Mutating a minibinder against GrpE

The target was Protein GrpE from Veillonellaceae, with this sequence: MSDKERISEEELKREVKQETKQDSKNHVGEINPEDLIKKLAETAEVIETMNAKLESASNQYARLQADFDNYRRRTKEEQARLSKTVTASIIKKFLPVLDNLDRALAHMSKDENAGPYLEGFQLMEKVFNKVMQEFGLVEIDAQGKPFDPYYHEALMEIQSDDVEEDTVAAVLQKGYMIGEEVLRPSKVQVAHK

The starting minibinder was: MDKLLEKLDKLEVELKEAFKYMMEKAENNNGNNEDDKSFFKDIFELFIEEIEFGKEKLKKLMQ

This is the structural model for those sequences.
Amino acid sequence: MSDKERISEEELKREVKQETKQDSKNHVGEINPEDLIKKLAETAEVIETMNAKLESASNQYARLQADFDNYRRRTKEEQARLSKTVTASIIKKFLPVLDNLDRALAHMSKDENAGPYLEGFQLMEKVFNKVMQEFGLVEIDAQGKPFDPYYHEALMEIQSDDVEEDTVAAVLQKGYMIGEEVLRPSKVQVAHK
Amino acid sequence: MDKLLEKLDKLEVELKEAFKYMMEKAENNNGNNEDDKSFFKDIFELFIEEIEFGKEKLKKLMQ
């Protein structure tokens, strides 16, 4: 406290003393200036302690809010990851159906009497592939590529001078990806000289 | 998951429409083979069965 504030407090104490003298000697108590100053100092200490507790509580609240925001973000990311896993699981079950569709189209190419069904199955293939692409399903481009065990499964080897060593000579069963993940590798014939 | 279920519902409707179109076109030719009709119907039913299975699995997980 500055000297100005101390002087002002002394002036206030004098006025209190004058009023106490006029009321004279009842049991108003031991109101002396040093007891009042002591109480003010104690009150200031209590206020400082309460301010420290408020700051601590404010910091704890901010920490809790940050923790909650991190929990919300993590939960949202986990839900997105789960959705992708379920989508891949469902799409993977359609792969045998796509294989049967490929077989049906190959059958109709050899059969002149299947002509009326060919257009219908081509339409069904188009519709199905459109929806699968919306889920992110992509056929692995294996024909004529170097053999890669991440994308391809070799079922047989063929001796051929027409292609480079260790390349995919034929695709026996189509492989598929969803995003960057292989759902099923392509089953292929691998060329050897 | 709600978007995946919606897309499966739409896929099922579109496949049923495509199958109906195919059967109408085959019947109009009068020369269609009953063995071929049964074969293509069986393939279509596999599509629908797998879609329905996927939808039921999703609904169960959403409960």

All structures and effects on binding described here were computed, and none was measured.

The first round put tyrosine in place of Leu11 in the binder's first helix, and the predicted effect was weaker binding. The leucine had rested against the target's Phe128 and Val131. The tyrosine variant could not be placed on the target with confidence, so its contacts are unknown, but a large ring ending in a hydroxyl may have been a poor fit for this nonpolar site.

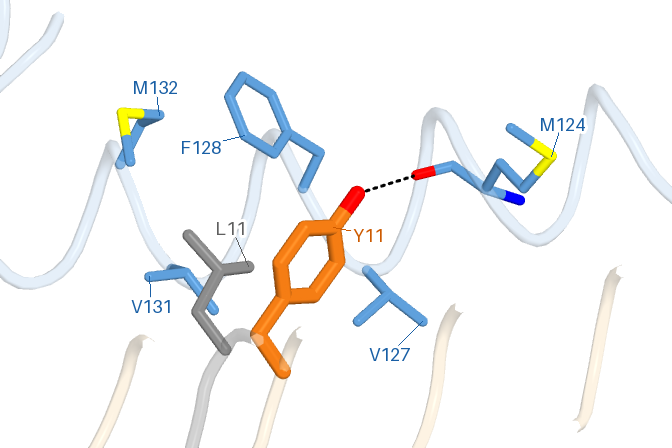
Tyrosine (orange) in place of Leu11 (gray), with target residues in blue, including Val127, Phe128 and Val131. In every panel, a dashed line is a polar contact in that particular model; only those that persist from model to model count as bonds in the text.

With asparagine in place of Leu8, a turn earlier on that helix, affinity was estimated to be far lower than that of the running best, still the starting design. Leu8 had lain against the target's Phe94 and Phe135. Here too the model gave no reliable arrangement of the complex. Presumably a polar amide, costly to take out of water, could not stand in for leucine against these aromatic rings.

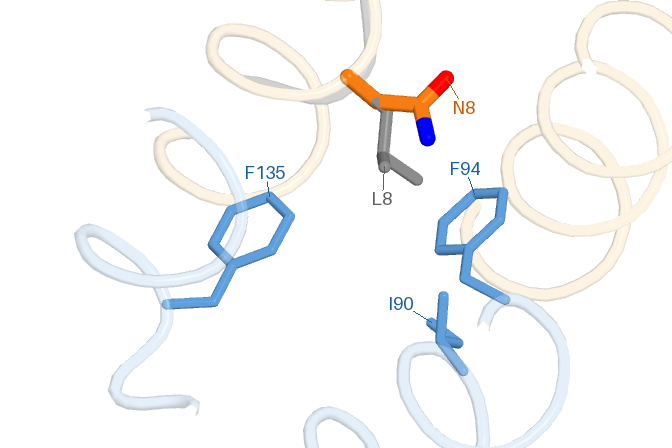
Asparagine in place of Leu8, with the target's Ile90, Phe94 and Phe135.

Tyrosine in place of Gly31, in the loop between the binder's helices, was a predicted upgrade. The glycine had made no lasting contact, whereas the tyrosine lay against the target's Pro116. Elsewhere, the binder's Ile43 reached the target's Asn100, and the binder's Asn32 lost its hydrogen bond to the target's Tyr117. Aromatic rings pair well with proline, which probably contributed to the gain. This variant became the running best.

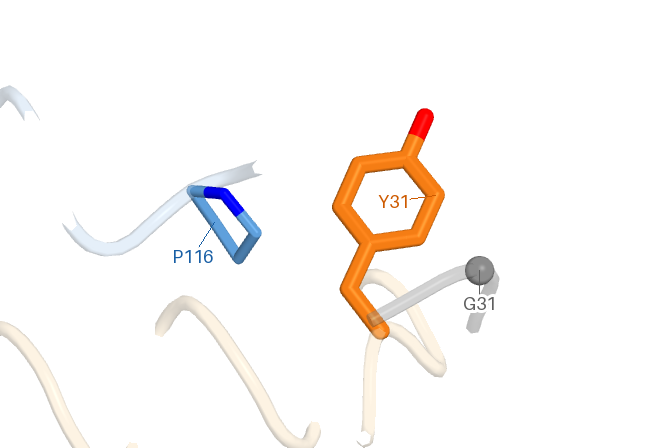
Tyrosine in place of Gly31, with the target's Pro116.

Asparagine in place of Met1 left predicted binding where it was. In the running best, the binder's first residue touched the target's Leu82, and asparagine traded this for a hydrogen bond to the target's Ser83. At a chain end, likely mobile and wet, the two interactions may have been worth about the same. The methionine stayed.

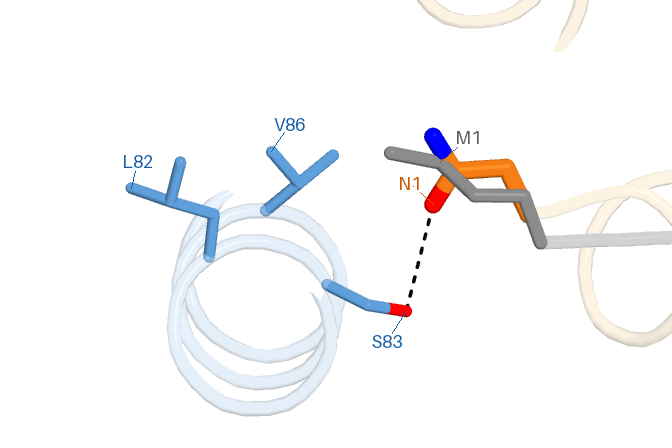
Asparagine in place of Met1, with the target's Leu82, Ser83 and Val86.

With phenylalanine in place of Leu4, near the start of the first helix, computed binding came out stronger. Leucine had touched the target's Thr87 and Phe135, and the ring kept these while extending to Ile90 and Ile91. The binder also gained contacts from Met1 to the target's Ser83 and from Lys57 to its Ile90, plus a salt bridge from Lys7 to its Glu134. The larger side chain seemed to fill a hydrophobic hollow more completely, and Phe4 joined Tyr31 in the running best.

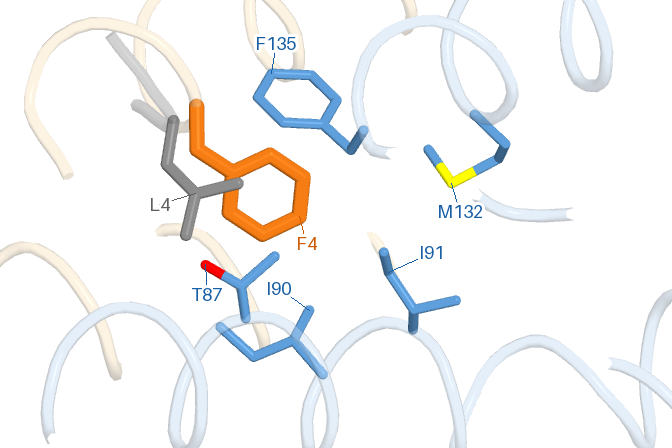
Phenylalanine in place of Leu4, with the target's Thr87, Ile90, Ile91 and Phe135.

The variant with isoleucine in place of Leu11 was modelled as a much weaker binder. Leucine now spanned the target's Val127, Phe128 and Val131, and isoleucine held only Val131. The binder's Phe39 picked up the target's His107, while its Met22 lost the target's Pro116. Isoleucine is the same size as leucine but branches nearer the backbone. Taken with the tyrosine result, this suggested that the site wanted leucine's particular shape, and Leu11 remained.

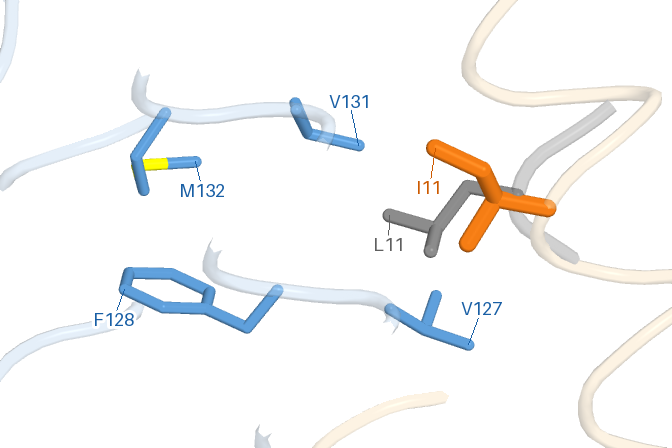
Isoleucine in place of Leu11, with the target's Val127, Phe128 and Val131.

The expected effect of valine in place of Lys37, early in the second helix, was a large loss of binding. Both side chains touched the target's Tyr117. Among the shifts elsewhere, the binder's Met22 moved from the target's Pro116 to Tyr117, Lys25 and Asn29 reached that proline, and Met1 and Leu15 lost the target's Val86 and Val127, respectively. These changes did not clearly explain so large a drop. Perhaps the short, branched valine covered the ring less well or unsettled the helix. Lys37 was kept.

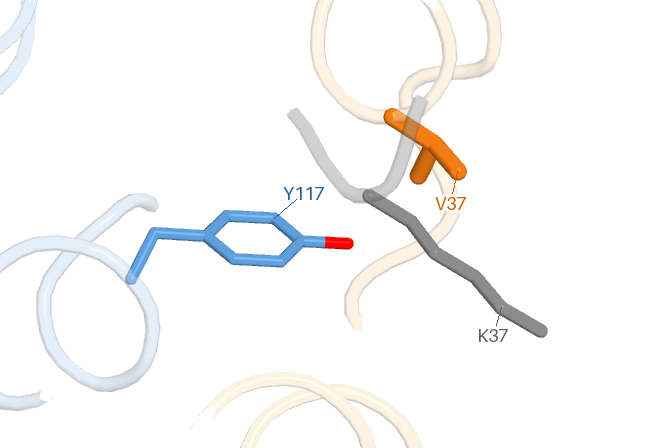
Valine in place of Lys37, with the target's Tyr117.

For threonine in place of the neighbouring Asp36, estimated affinity fell below that of the running best. The aspartate had touched the target's Met108 and Tyr117 while sitting near the like charge of its Asp111. Threonine removed that potential repulsion but kept only Tyr117. The binder's Ile43 also lost the target's Asn100, though its Glu50 gained the target's Val97. Any electrostatic relief was apparently outweighed by lost packing, or by losing a residue well suited to the start of a helix, and Asp36 stayed.

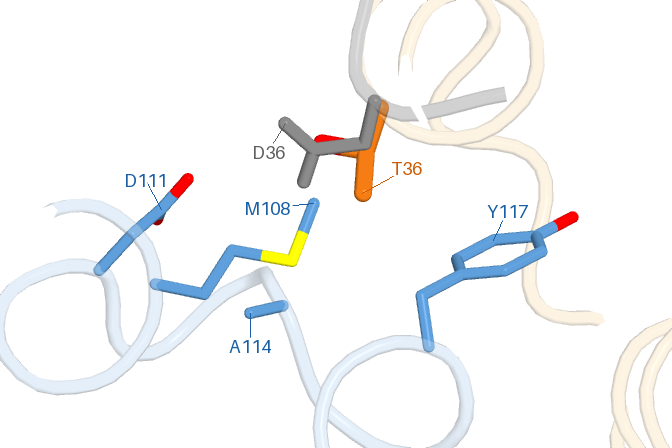
Threonine in place of Asp36, with the target's Met108, Asp111 and Tyr117.

Lysine in place of Glu14, midway along the first helix, was a neutral mutation in the predictions and was not adopted. Either residue leaned on the target's Val127, and the only other change was a contact from the binder's Glu50 to the target's Val97. Since reversing the charge mattered so little, the useful part was probably the nonpolar stem that both side chains share.

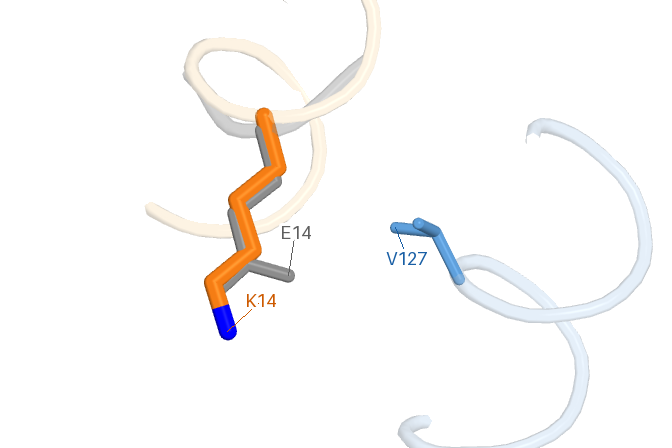
Lysine in place of Glu14, with the target's Val127.

Alanine in place of Tyr31 sent predicted binding down. By this stage the binder's tyrosine lay along the target's Asn113, Ala114, Pro116 and Tyr117 and made a hydrogen bond to the backbone of Asn113. Alanine retained Pro116 and used its own backbone to hydrogen-bond with Tyr117, but lost the rest. Both glycine and alanine had now fared worse than tyrosine, suggesting that the reach and surface of the ring were what counted. Tyr31 remained.

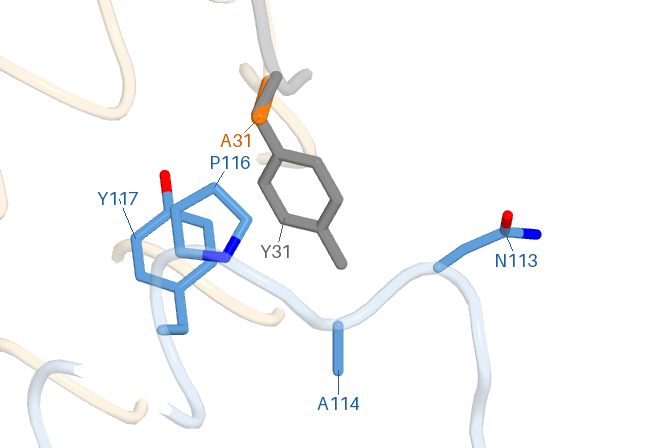
Alanine in place of Tyr31, with the target's Asn113, Ala114, Pro116 and Tyr117.

With tryptophan in place of Lys7 on the first helix, modelled binding came out weaker than for the running best. Lysine had formed a salt bridge with the target's Glu134 and rested on its Phe135. Tryptophan touched both but had no charge to offer. The binder's Lys10 took over the salt bridge, its Glu50 reached the target's Lys93, and its Met1 lost the target's Val86. The substitute pairing seemed not to make up for the original, or the bulky indole sat awkwardly, and the lysine was retained.

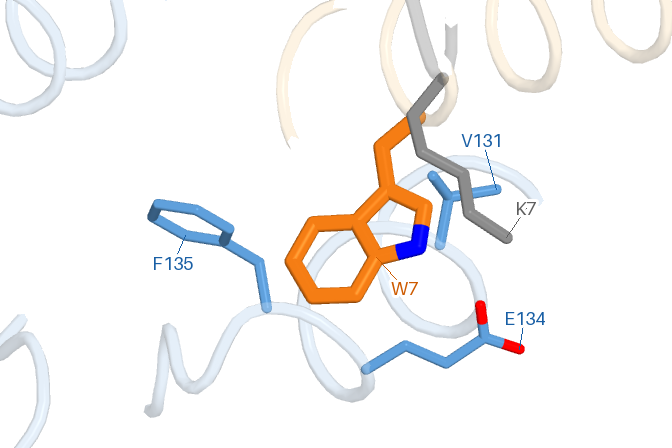
Tryptophan in place of Lys7, with the target's Val131, Glu134 and Phe135.

The variant with tryptophan in place of Phe44, in the middle of the second helix, also appeared to be a weaker binder in the model. Both rings met the target's Met124, so the extra bulk found no new partner, and the binder's distant Met1 lost the target's Val86. The contacts offered little explanation, although the indole may have been too large for the space. The mutation was dropped.

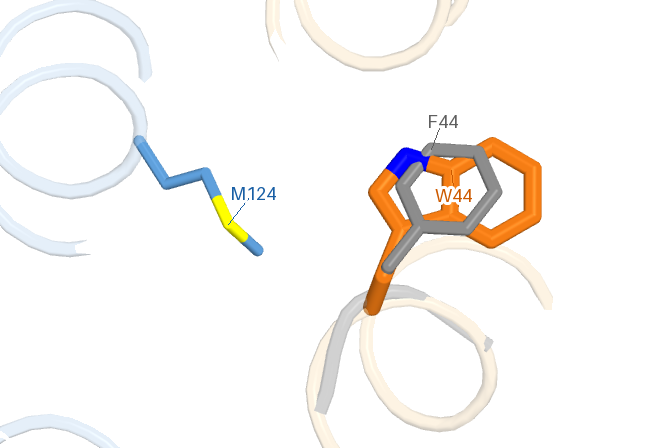
Tryptophan in place of Phe44, with the target's Met124.

Tyrosine in place of Met22, late in the first helix, was predicted to strengthen binding. Methionine had covered the target's Pro116, Glu119 and Gly120, and tyrosine added Leu123. The binder's Met23, Lys25 and Tyr31 gained contacts with the target's Tyr117, Pro116 and Gly115, respectively. In exchange, its Leu15 and Ala18 lost the target's Val127 and Leu123, and Tyr31 gave up its hydrogen bond to the target's Asn113. A glycine leaves a shallow, open patch on a helix, and a flat ring plausibly suited the one at Gly120. Tyr22 was carried forward with Phe4 and Tyr31.

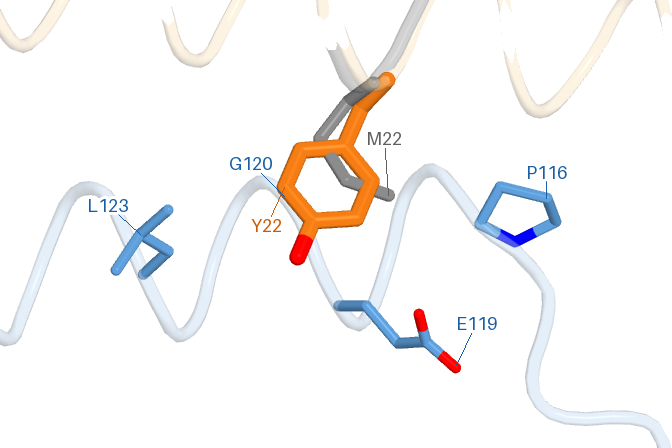
Tyrosine in place of Met22, with the target's Pro116, Glu119, Gly120 and Leu123.

With histidine in place of Phe44, affinity was estimated to be close to that of the new running best. Histidine kept the contact with the target's Met124, and the binder's Phe39 gained the target's Ala104. Set beside tryptophan, this suggested that the position tolerated a smaller, more polar ring better than a larger one. The phenylalanine stayed.

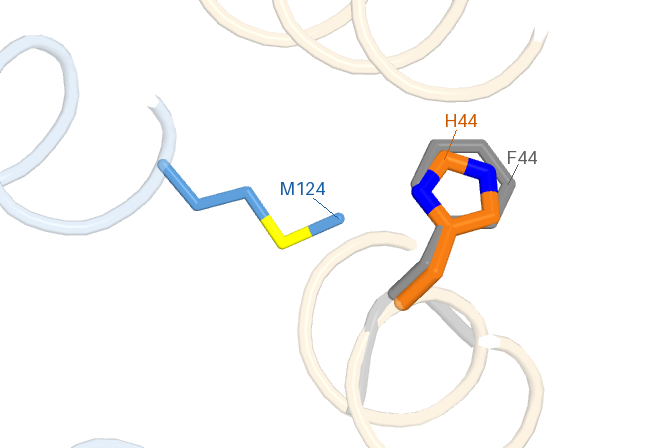
Histidine in place of Phe44, with the target's Met124.

Threonine in place of Asn33, in the binder's loop, counted as neutral for predicted binding. Asparagine had only grazed the target's Asp111 and Tyr117, and threonine made no persistent contact. The binder's Met23 also lost the target's Tyr117, at no evident cost. This position seemed to contribute little to the interface, and the mutation was not kept.

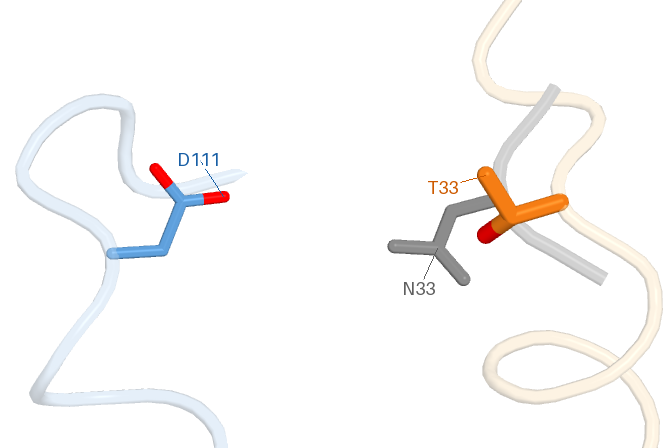
Threonine in place of Asn33, with the target's Asp111.

Valine in place of Ile43, on the second helix, left computed binding essentially unchanged. Though a carbon shorter, valine still reached the target's Asn100, Leu101 and Phe121, and the binder's Phe39 again picked up the target's Ala104. Either branched hydrophobic residue apparently served, and Ile43 was retained.

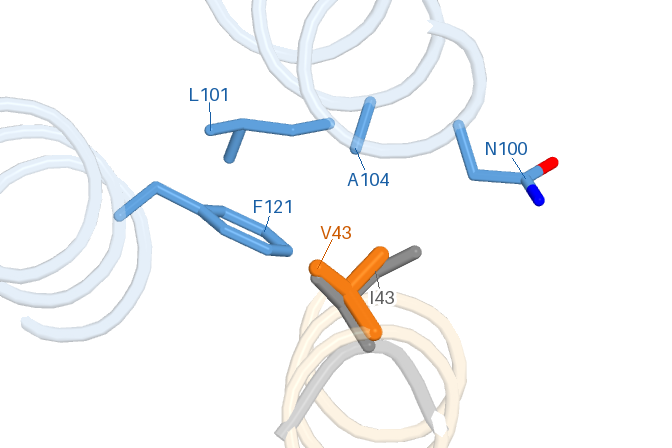
Valine in place of Ile43, with the target's Asn100, Leu101 and Phe121.

The best design overall carried phenylalanine in place of Leu4, tyrosine in place of Met22 and tyrosine in place of Gly31. It was predicted to bind far better than the starting design, with a confidently modelled interface. Its sequence was: MDKFLEKLDKLEVELKEAFKYYMEKAENNNYNNEDDKSFFKDIFELFIEEIEFGKEKLKKLMQ

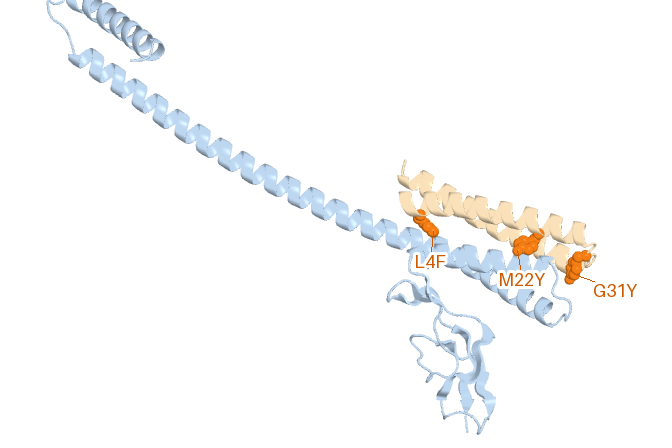
The final complex, with the target in pale blue, the binder in pale orange and the side chains that differ from the start as orange spheres.

The predictions favored a binder that covered GrpE's long hydrophobic surface with aromatic rings near both ends: Phe4 against the target's Ile90, Ile91 and Phe135, and Tyr22 and Tyr31 around its Pro116, Tyr117 and Gly120. Between them, the binder's Leu8 on the target's Phe94 and Leu11 on its Val127, Phe128 and Val131 were best left as leucines. The binder's Phe40 and Phe47 also lay across this surface but were never varied. Among the charged binder residues, the predictions favored keeping Lys7 opposite the target's Glu134, and Asp36 and Lys37 beside its Tyr117, despite the nearby Asp111. Binder positions 1, 14, 33 and 43 each tolerated the alternative tried, and position 44 accepted histidine. The changes to avoid, on these predictions, were a polar residue at 8, a bulkier or differently branched one at 11, a small one at 31, short branched residues at 36 and 37, and tryptophan at 7 or 44.